The target is the bacterial antitoxin HicB.

Target sequence: MSKSETLLAKVKNNPYYPIKVFYSEEDKGFIAVISDLPGCSAFGETEEEALREVKIAQELWIKTARKERRKIPRPSSENMYSGKILARTPKSLHKALMEKAKQEGVSLNQLVVYILSSGLEKRTNPIKP

Starting minibinder sequence: MELVVPNPDRVRARLEGNTLFVEDRRTGRVLRVYIDPEELERKSLPHVFAYRDIHIVFSNGRLVVERVQ

A model of the two together, with the target as the first chain:
Amino acid sequence: MSKSETLLAKVKNNPYYPIKVFYSEEDKGFIAVISDLPGCSAFGETEEEALREVKIAQELWIKTARKERRKIPRPSSENMYSGKILARTPKSLHKALMEKAKQEGVSLNQLVVYILSSGLEKRTNPIKP
Amino acid sequence: MELVVPNPDRVRARLEGNTLFVEDRRTGRVLRVYIDPEELERKSLPHVFAYRDIHIVFSNGRLVVERVQ
């Protein structure tokens, strides 16, 4: 059994949660909030301090959620649209994609984007294994 | 909701309505932290606030306020 390895890299997870930092006139300092972890926040007299403190709050939040066996929300940064997707494909599929891209005179990336866009527009069934 | 202060010689805390007042007993400084008790009970998720040595954790019906050092 040979491995079905491809030049396409794996989909990478972004391991950190987006942080919102803003000034609070009422508290006379900066508040950092992790919206993806409801109720996770921190305060600092500077933006830098607030960012450091919210990382501590993040760790406590996750630790507490795990201790209580609660599902930990995934970071919305996985939904931030960098435009990069890493996918592992069978060797035969990779070859077919490269051959078709060459035939159509486009890059492999352009072909993949076209196929994905078309598939989303048609609202097809999930990809078969 | 139970308010727990493990180190009362270092920090004082009281909850009035939707505001948690946290006083550093050494300096007298007071932090005001917004807490929505109805939302906390409804959502069943931890709530965590951190500032320097003060950690505020809500979990399992307990609101723990402590100063680490």

All structures and binding outcomes described here are computed predictions, with no experimental measurement behind them.

## Design 1: R32→K

Binder R32, on strand 4, only grazes target E26 and D27. With R32→K, predicted engagement of the target persists essentially unchanged. The lysine makes no stable contact, which suggests that the arginine contributes little. The starting design remains the incumbent, the best design so far and the basis for the next replacement.

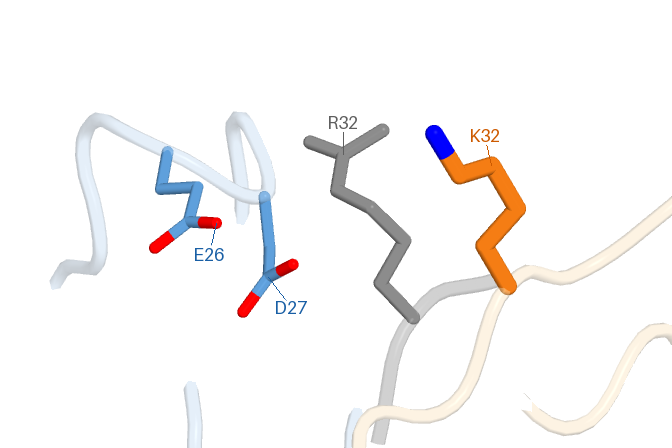
R32→K near target E26 and D27, with the old side chain in gray, the new one in orange and target residues in blue. Only one of the repeated predictions is pictured each time, with dashes for its possible hydrogen bonds; only those that persist from model to model count as bonds in the text.

## Design 2: S44→F

Binder loop residue S44 forms a backbone hydrogen bond to target R70. Computed binding for S44→F is about the same as the incumbent's. Phenylalanine retains the bond, presumably because a main-chain interaction depends little on the side chain. Serine stays.

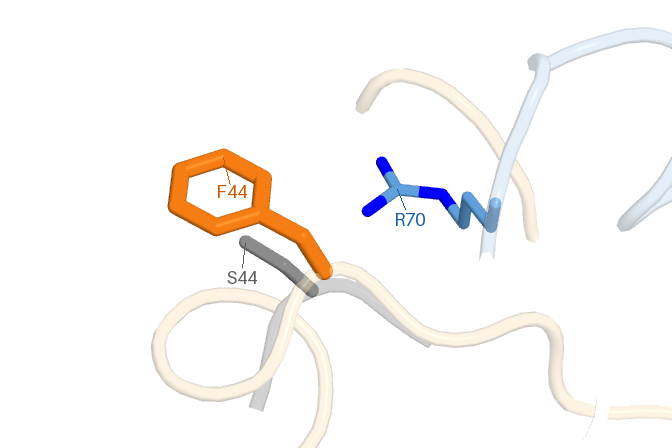
S44→F beside target R70.

## Design 3: R52→A

Binder loop residue R52 forms salt bridges with target E45 and E49 and a backbone hydrogen bond to target E53. As far as predicted binding goes, R52→A is neutral. Alanine keeps only the backbone bond, so the salt bridges appear to add little net benefit, as is common for charge pairs that compete with water. The incumbent stands.

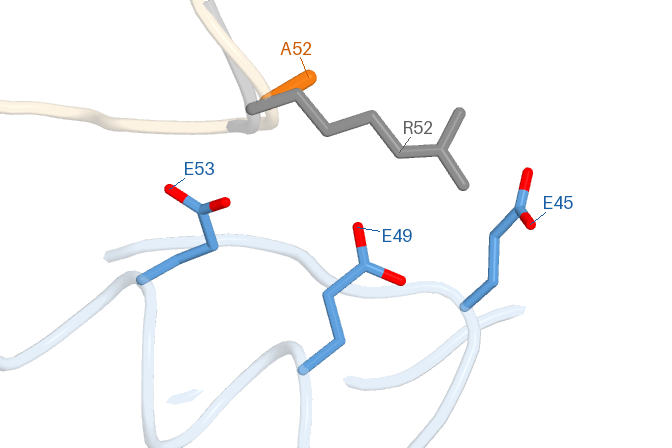
R52→A with target E45, E49 and E53.

## Design 4: Y51→E

On binder strand 5, Y51 lies against target F43 and G44 and hydrogen-bonds to target E45. The replacement here is Y51→E, and predicted binding worsens. The binder cannot be placed reliably, so its new contacts are unknown. Loss of the aromatic ring and a negative charge near target E45 are both plausible causes. Tyrosine is retained.

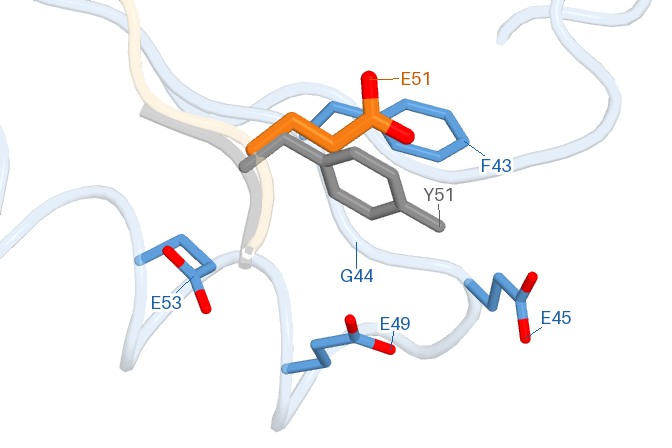
Y51→E with target F43, G44, E45, E49 and E53.

## Design 5: S59→Y

Binder S59, on strand 6, hydrogen-bonds to target E68. Modelling of S59→Y gives essentially unaltered binding. Tyrosine gives up that bond and rests against target T64, apparently an even exchange. The replacement is not carried forward.

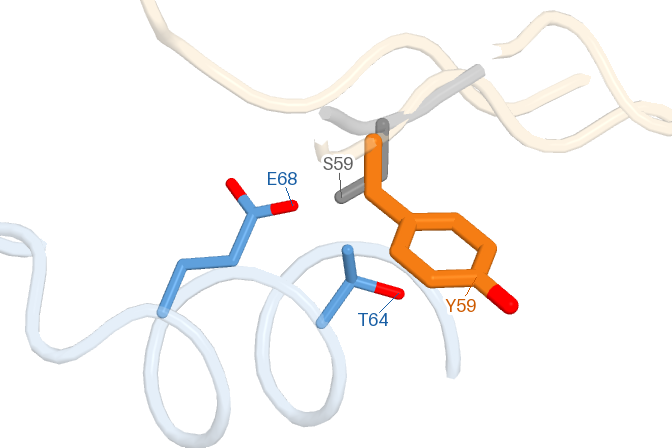
S59→Y with target T64 and E68.

## Design 6: V48→F

Binder V48, on strand 5, pairs its backbone with those of target G39 and S41, while its side chain meets target helix residues A57, L60 and W61. Predicted engagement by the V48→F variant wanes. No dependable bound arrangement emerges, but a phenyl ring may be too large to fit against the helix while the backbones stay paired. Valine stays.

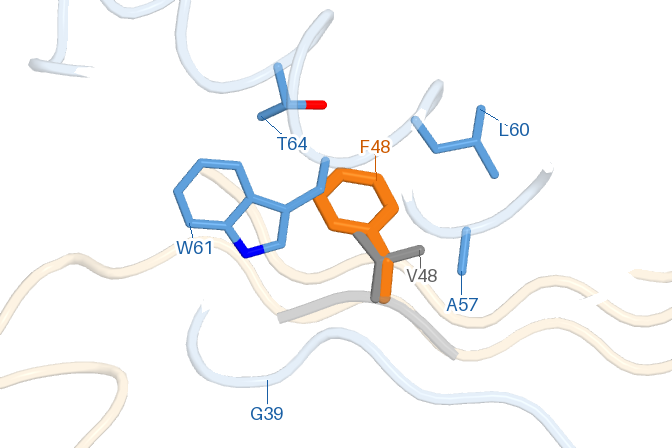
V48→F among target G39, A57, L60, W61 and T64.

## Design 7: P46→V

Binder loop residue P46 makes a backbone hydrogen bond to target W61 and sits against target W61, T64 and A65. Computed binding for P46→V is about level with the incumbent's. Valine keeps the bond and the contacts with target W61 and T64, and trades A65 for R70. The gain and loss may cancel, and the incumbent is unchanged.

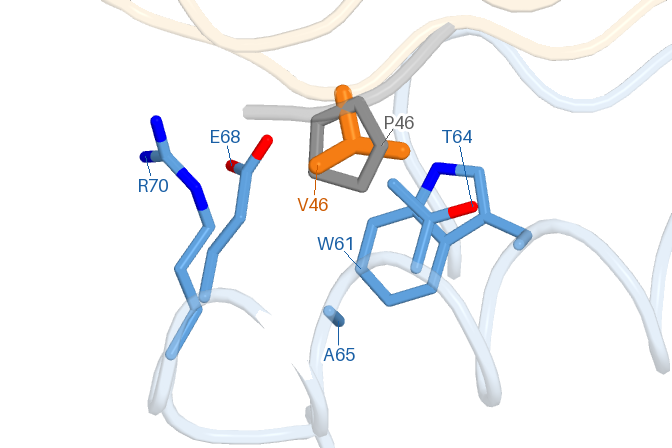
P46→V with target W61, T64, A65, E68 and R70.

## Design 8: R32→E

R32→E reverses the charge of the binder residue that brushes target E26 and D27. For predicted binding, the replacement is neutral. Glutamate holds no lasting contact with the target, which may explain why the acidic neighbours impose no evident penalty. The incumbent stands.

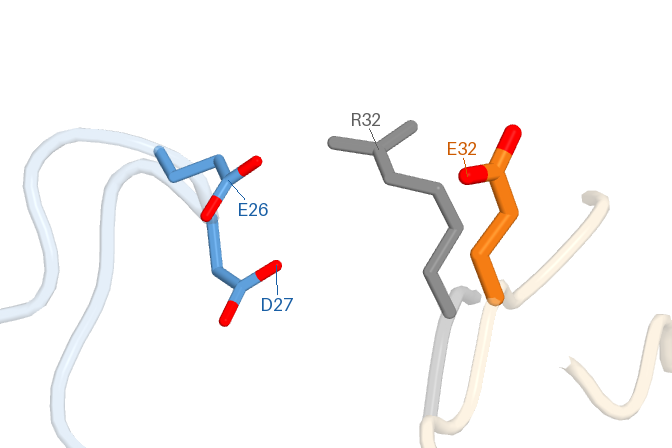
R32→E near target E26 and D27.

## Design 9: P46→I

P46→I replaces the binder proline that lies against target W61, T64 and A65. In this case, predicted binding improves. Isoleucine preserves those contacts and the backbone bond to target W61, and also reaches target R70. Being one carbon larger than valine probably lets it touch target A65 and R70 together. This design becomes the incumbent.

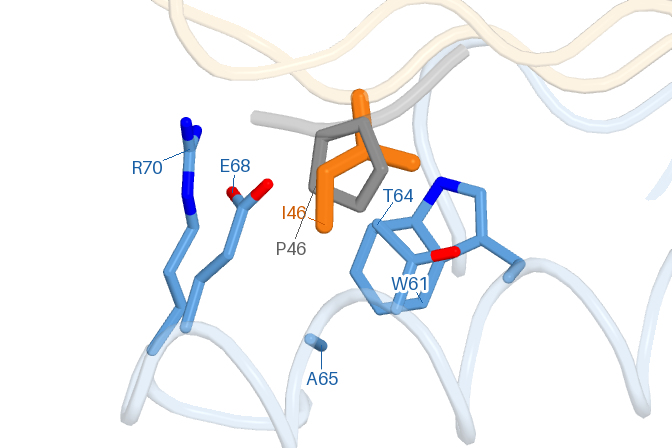
P46→I with target W61, T64, A65, E68 and R70.

## Design 10: R52→E

R52→E puts an acid in place of the binder arginine that pairs with target E45 and E49. The model returns impaired binding. The backbone bond to target E53 survives, but the new carboxylate sits close to both former partners. Since alanine is tolerated here, repulsion is a likelier cause than the missing salt bridges. Arginine is kept.

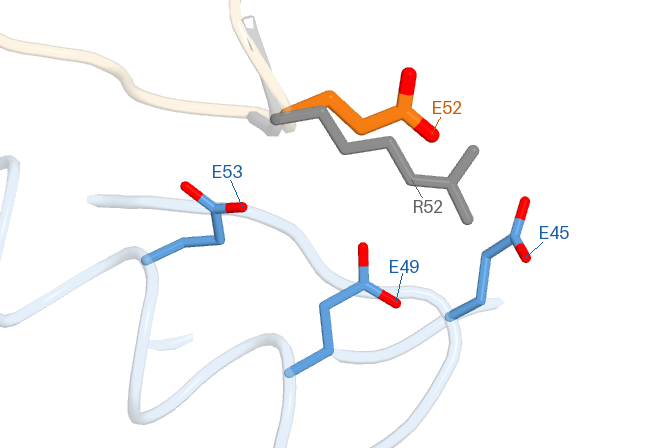
R52→E with target E45, E49 and E53.

## Design 11: A50→V

Binder A50, on strand 5, pairs its backbone with target strand residues S41 and F43 and touches target A57. With A50→V, predicted engagement intensifies. Valine keeps these interactions and adds target helix residues E53 and I56, although binder Y51 loses contact with target G44. The branched side chain likely fills space that alanine leaves empty. This design, P46→I + A50→V, is the new incumbent.

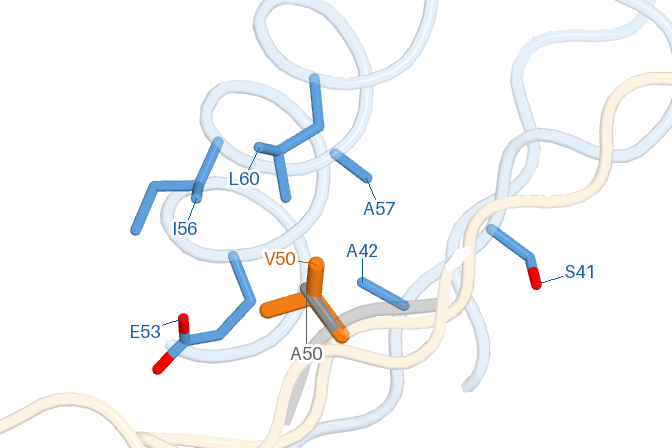
A50→V among target S41, A42, E53, I56, A57 and L60.

## Design 12: F49→L

In the incumbent, binder F49 on strand 5 lies over target A42 and F43. Computed binding for F49→L is roughly unaltered. Leucine contacts target S41 and A42, and binder V48 gains a backbone hydrogen bond to target S41. Either hydrophobic side chain seems adequate to cover the target strand, and phenylalanine stays.

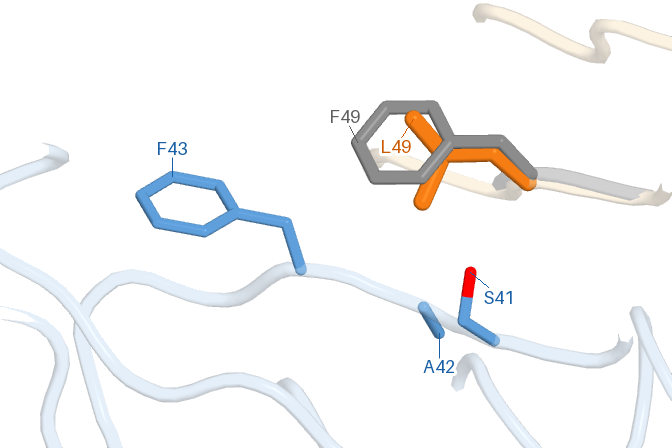
F49→L with target S41, A42 and F43.

## Design 13: I46→D

Binder I46 contacts target W61, T64, A65 and R70, with a backbone hydrogen bond to W61. In terms of predicted binding, I46→D is strongly detrimental. Aspartate still touches target W61 and R70 and forms a salt bridge with the latter, but loses the backbone bond and the contacts with T64 and A65. The charge pair probably cannot repay those losses and the cost of placing a carboxylate on a largely nonpolar patch. Isoleucine is retained.

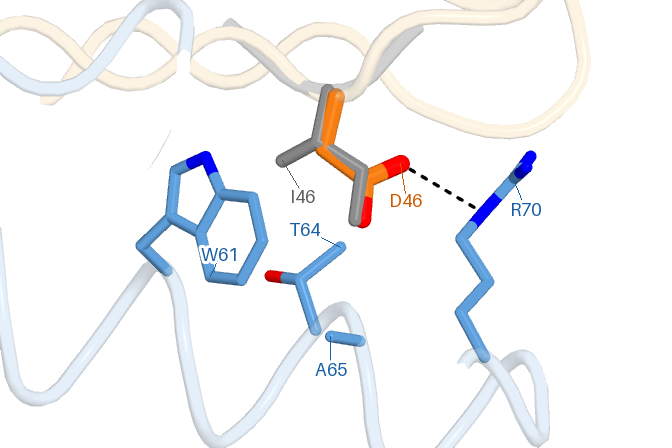
I46→D with target W61, T64, A65 and R70.

## Design 14: H47→F

Binder H47, on strand 5, rests on target loop residue G39. The replacement examined is H47→F, and predicted binding improves. Phenylalanine touches the same glycine, so the contacts alone do not explain the gain. A less polar ring may be better suited to covering the backbone there. H47→F joins the incumbent.

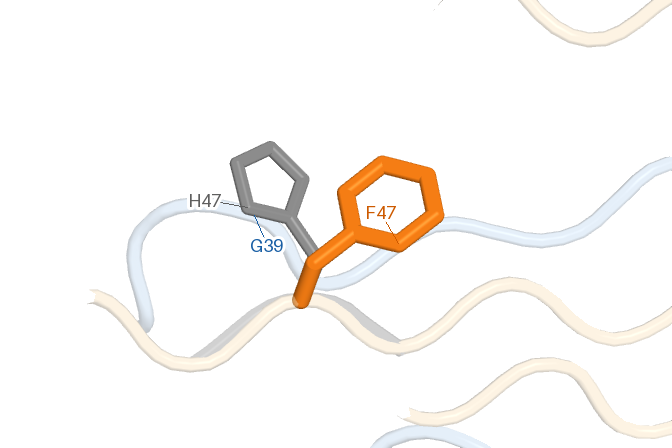
H47→F beside target G39.

## Design 15: V57→L

Binder V57, on strand 6, makes only marginal contact with target L60 and T64. Modelling of V57→L shows no appreciable change in binding. Leucine settles against target T64, but this contact seems to add little. The replacement is not adopted.

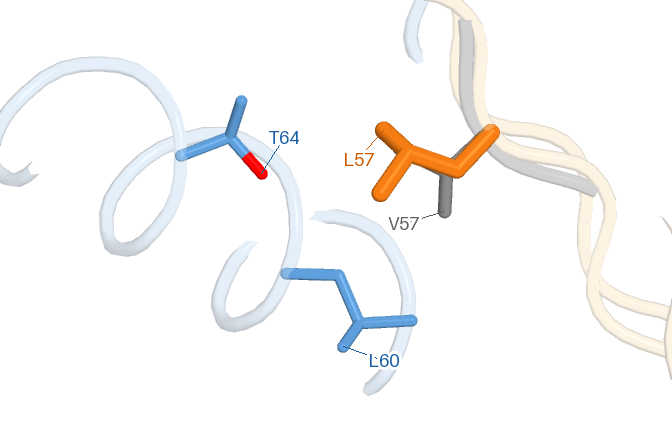
V57→L with target L60 and T64.

## Design 16: H55→M

Binder H55, also on strand 6, leans against target L60. Predicted engagement by the H55→M variant weakens. Methionine still meets target L60, leaving the decline unexplained by contacts, though a flexible chain may sit less well than a rigid ring. Histidine stays.

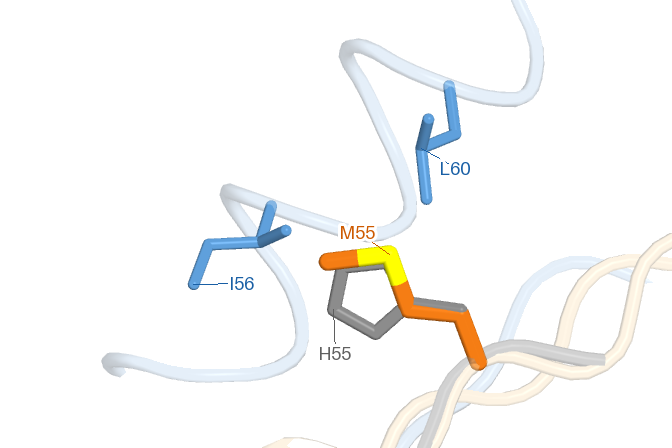
H55→M with target I56 and L60.

## Design 17: V50→W

Binder V50 fits against target E53, I56 and A57 while its backbone pairs with target S41 and F43. Computed binding for V50→W is far weaker. Tryptophan keeps these interactions, hydrogen-bonds to target E53 and reaches target L60. Binder Y51 and V57 also gain contact with target G44 and L60, respectively. These additions do not account for the decline, which may reflect crowding by the indole in a space suited to valine. The incumbent stands.

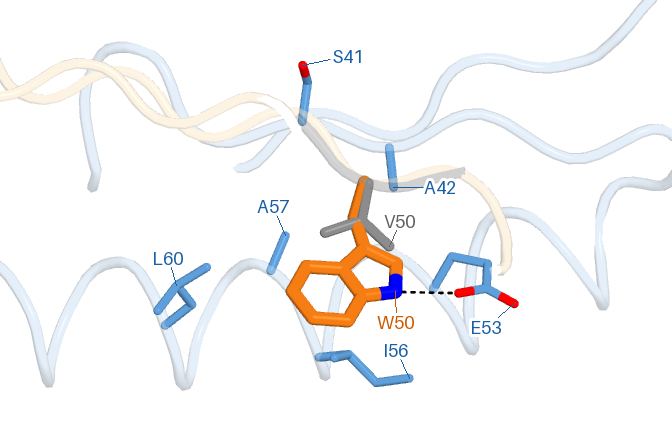
V50→W among target S41, A42, E53, I56, A57 and L60.

## Design 18: R32→H

In the incumbent, binder R32 only skims target D27. As far as predicted binding goes, R32→H is beneficial. Histidine lies against target loop residues E26 and D27 and hydrogen-bonds to D27 through both backbone and side chain. Binder L31 gains contact with target D27, and binder Y51 with target E45, while binder R52 loses its salt bridge to E45. The compact ring may let strand 4 settle against this loop as lysine and glutamate do not, although those are tested on an earlier incumbent. The replacement is carried forward.

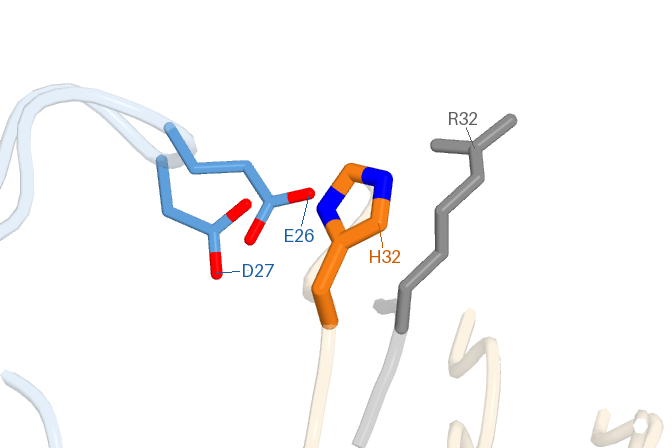
R32→H near target E26 and D27.

## Resulting design

The best design overall is R32→H + P46→I + H47→F + A50→V, which is predicted to bind far better than the start and has a confidently modelled interface.

Final sequence: MELVVPNPDRVRARLEGNTLFVEDRRTGRVLHVYIDPEELERKSLIFVFVYRDIHIVFSNGRLVVERVQ

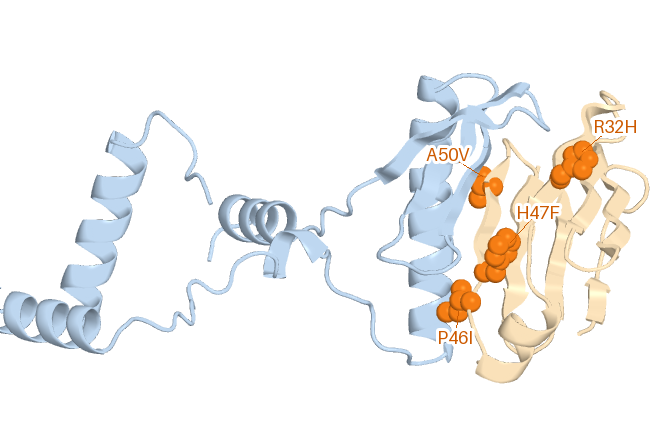
The whole final complex, with the target in pale blue, the binder in pale orange and the side chains that differ from the start as orange spheres.

## What the target wants from a binder

The predictions favor an interface built on binder strand 5, whose positions 48 and 50 pair with the backbone of target G39, S41 and F43 and point their side chains at the target helix. Modest hydrophobic size suits both. Valine outperforms phenylalanine at 48, and both alanine and tryptophan at 50. Binder positions 47, 49 and 51 cover the target from G39 to E45, and favor phenylalanine at 47, phenylalanine or leucine at 49, and tyrosine over glutamate at 51.

Around this strand, the predictions favor isoleucine at binder position 46, spanning target W61, T64, A65 and R70. Histidine is preferred at binder position 32, against target E26 and D27, and over methionine at binder position 55, against target L60. Binder positions 44, 57 and 59 tolerate the one replacement tried at each, and position 52 does not need its positive charge.

The features to avoid are bulky aromatics at binder positions 48 and 50, and acidic residues either at 46, on the largely nonpolar patch, or at 51 and 52, near the target's glutamates. Added contacts alone do not ensure better predicted binding, which appears to depend on matching side-chain size and polarity to each site.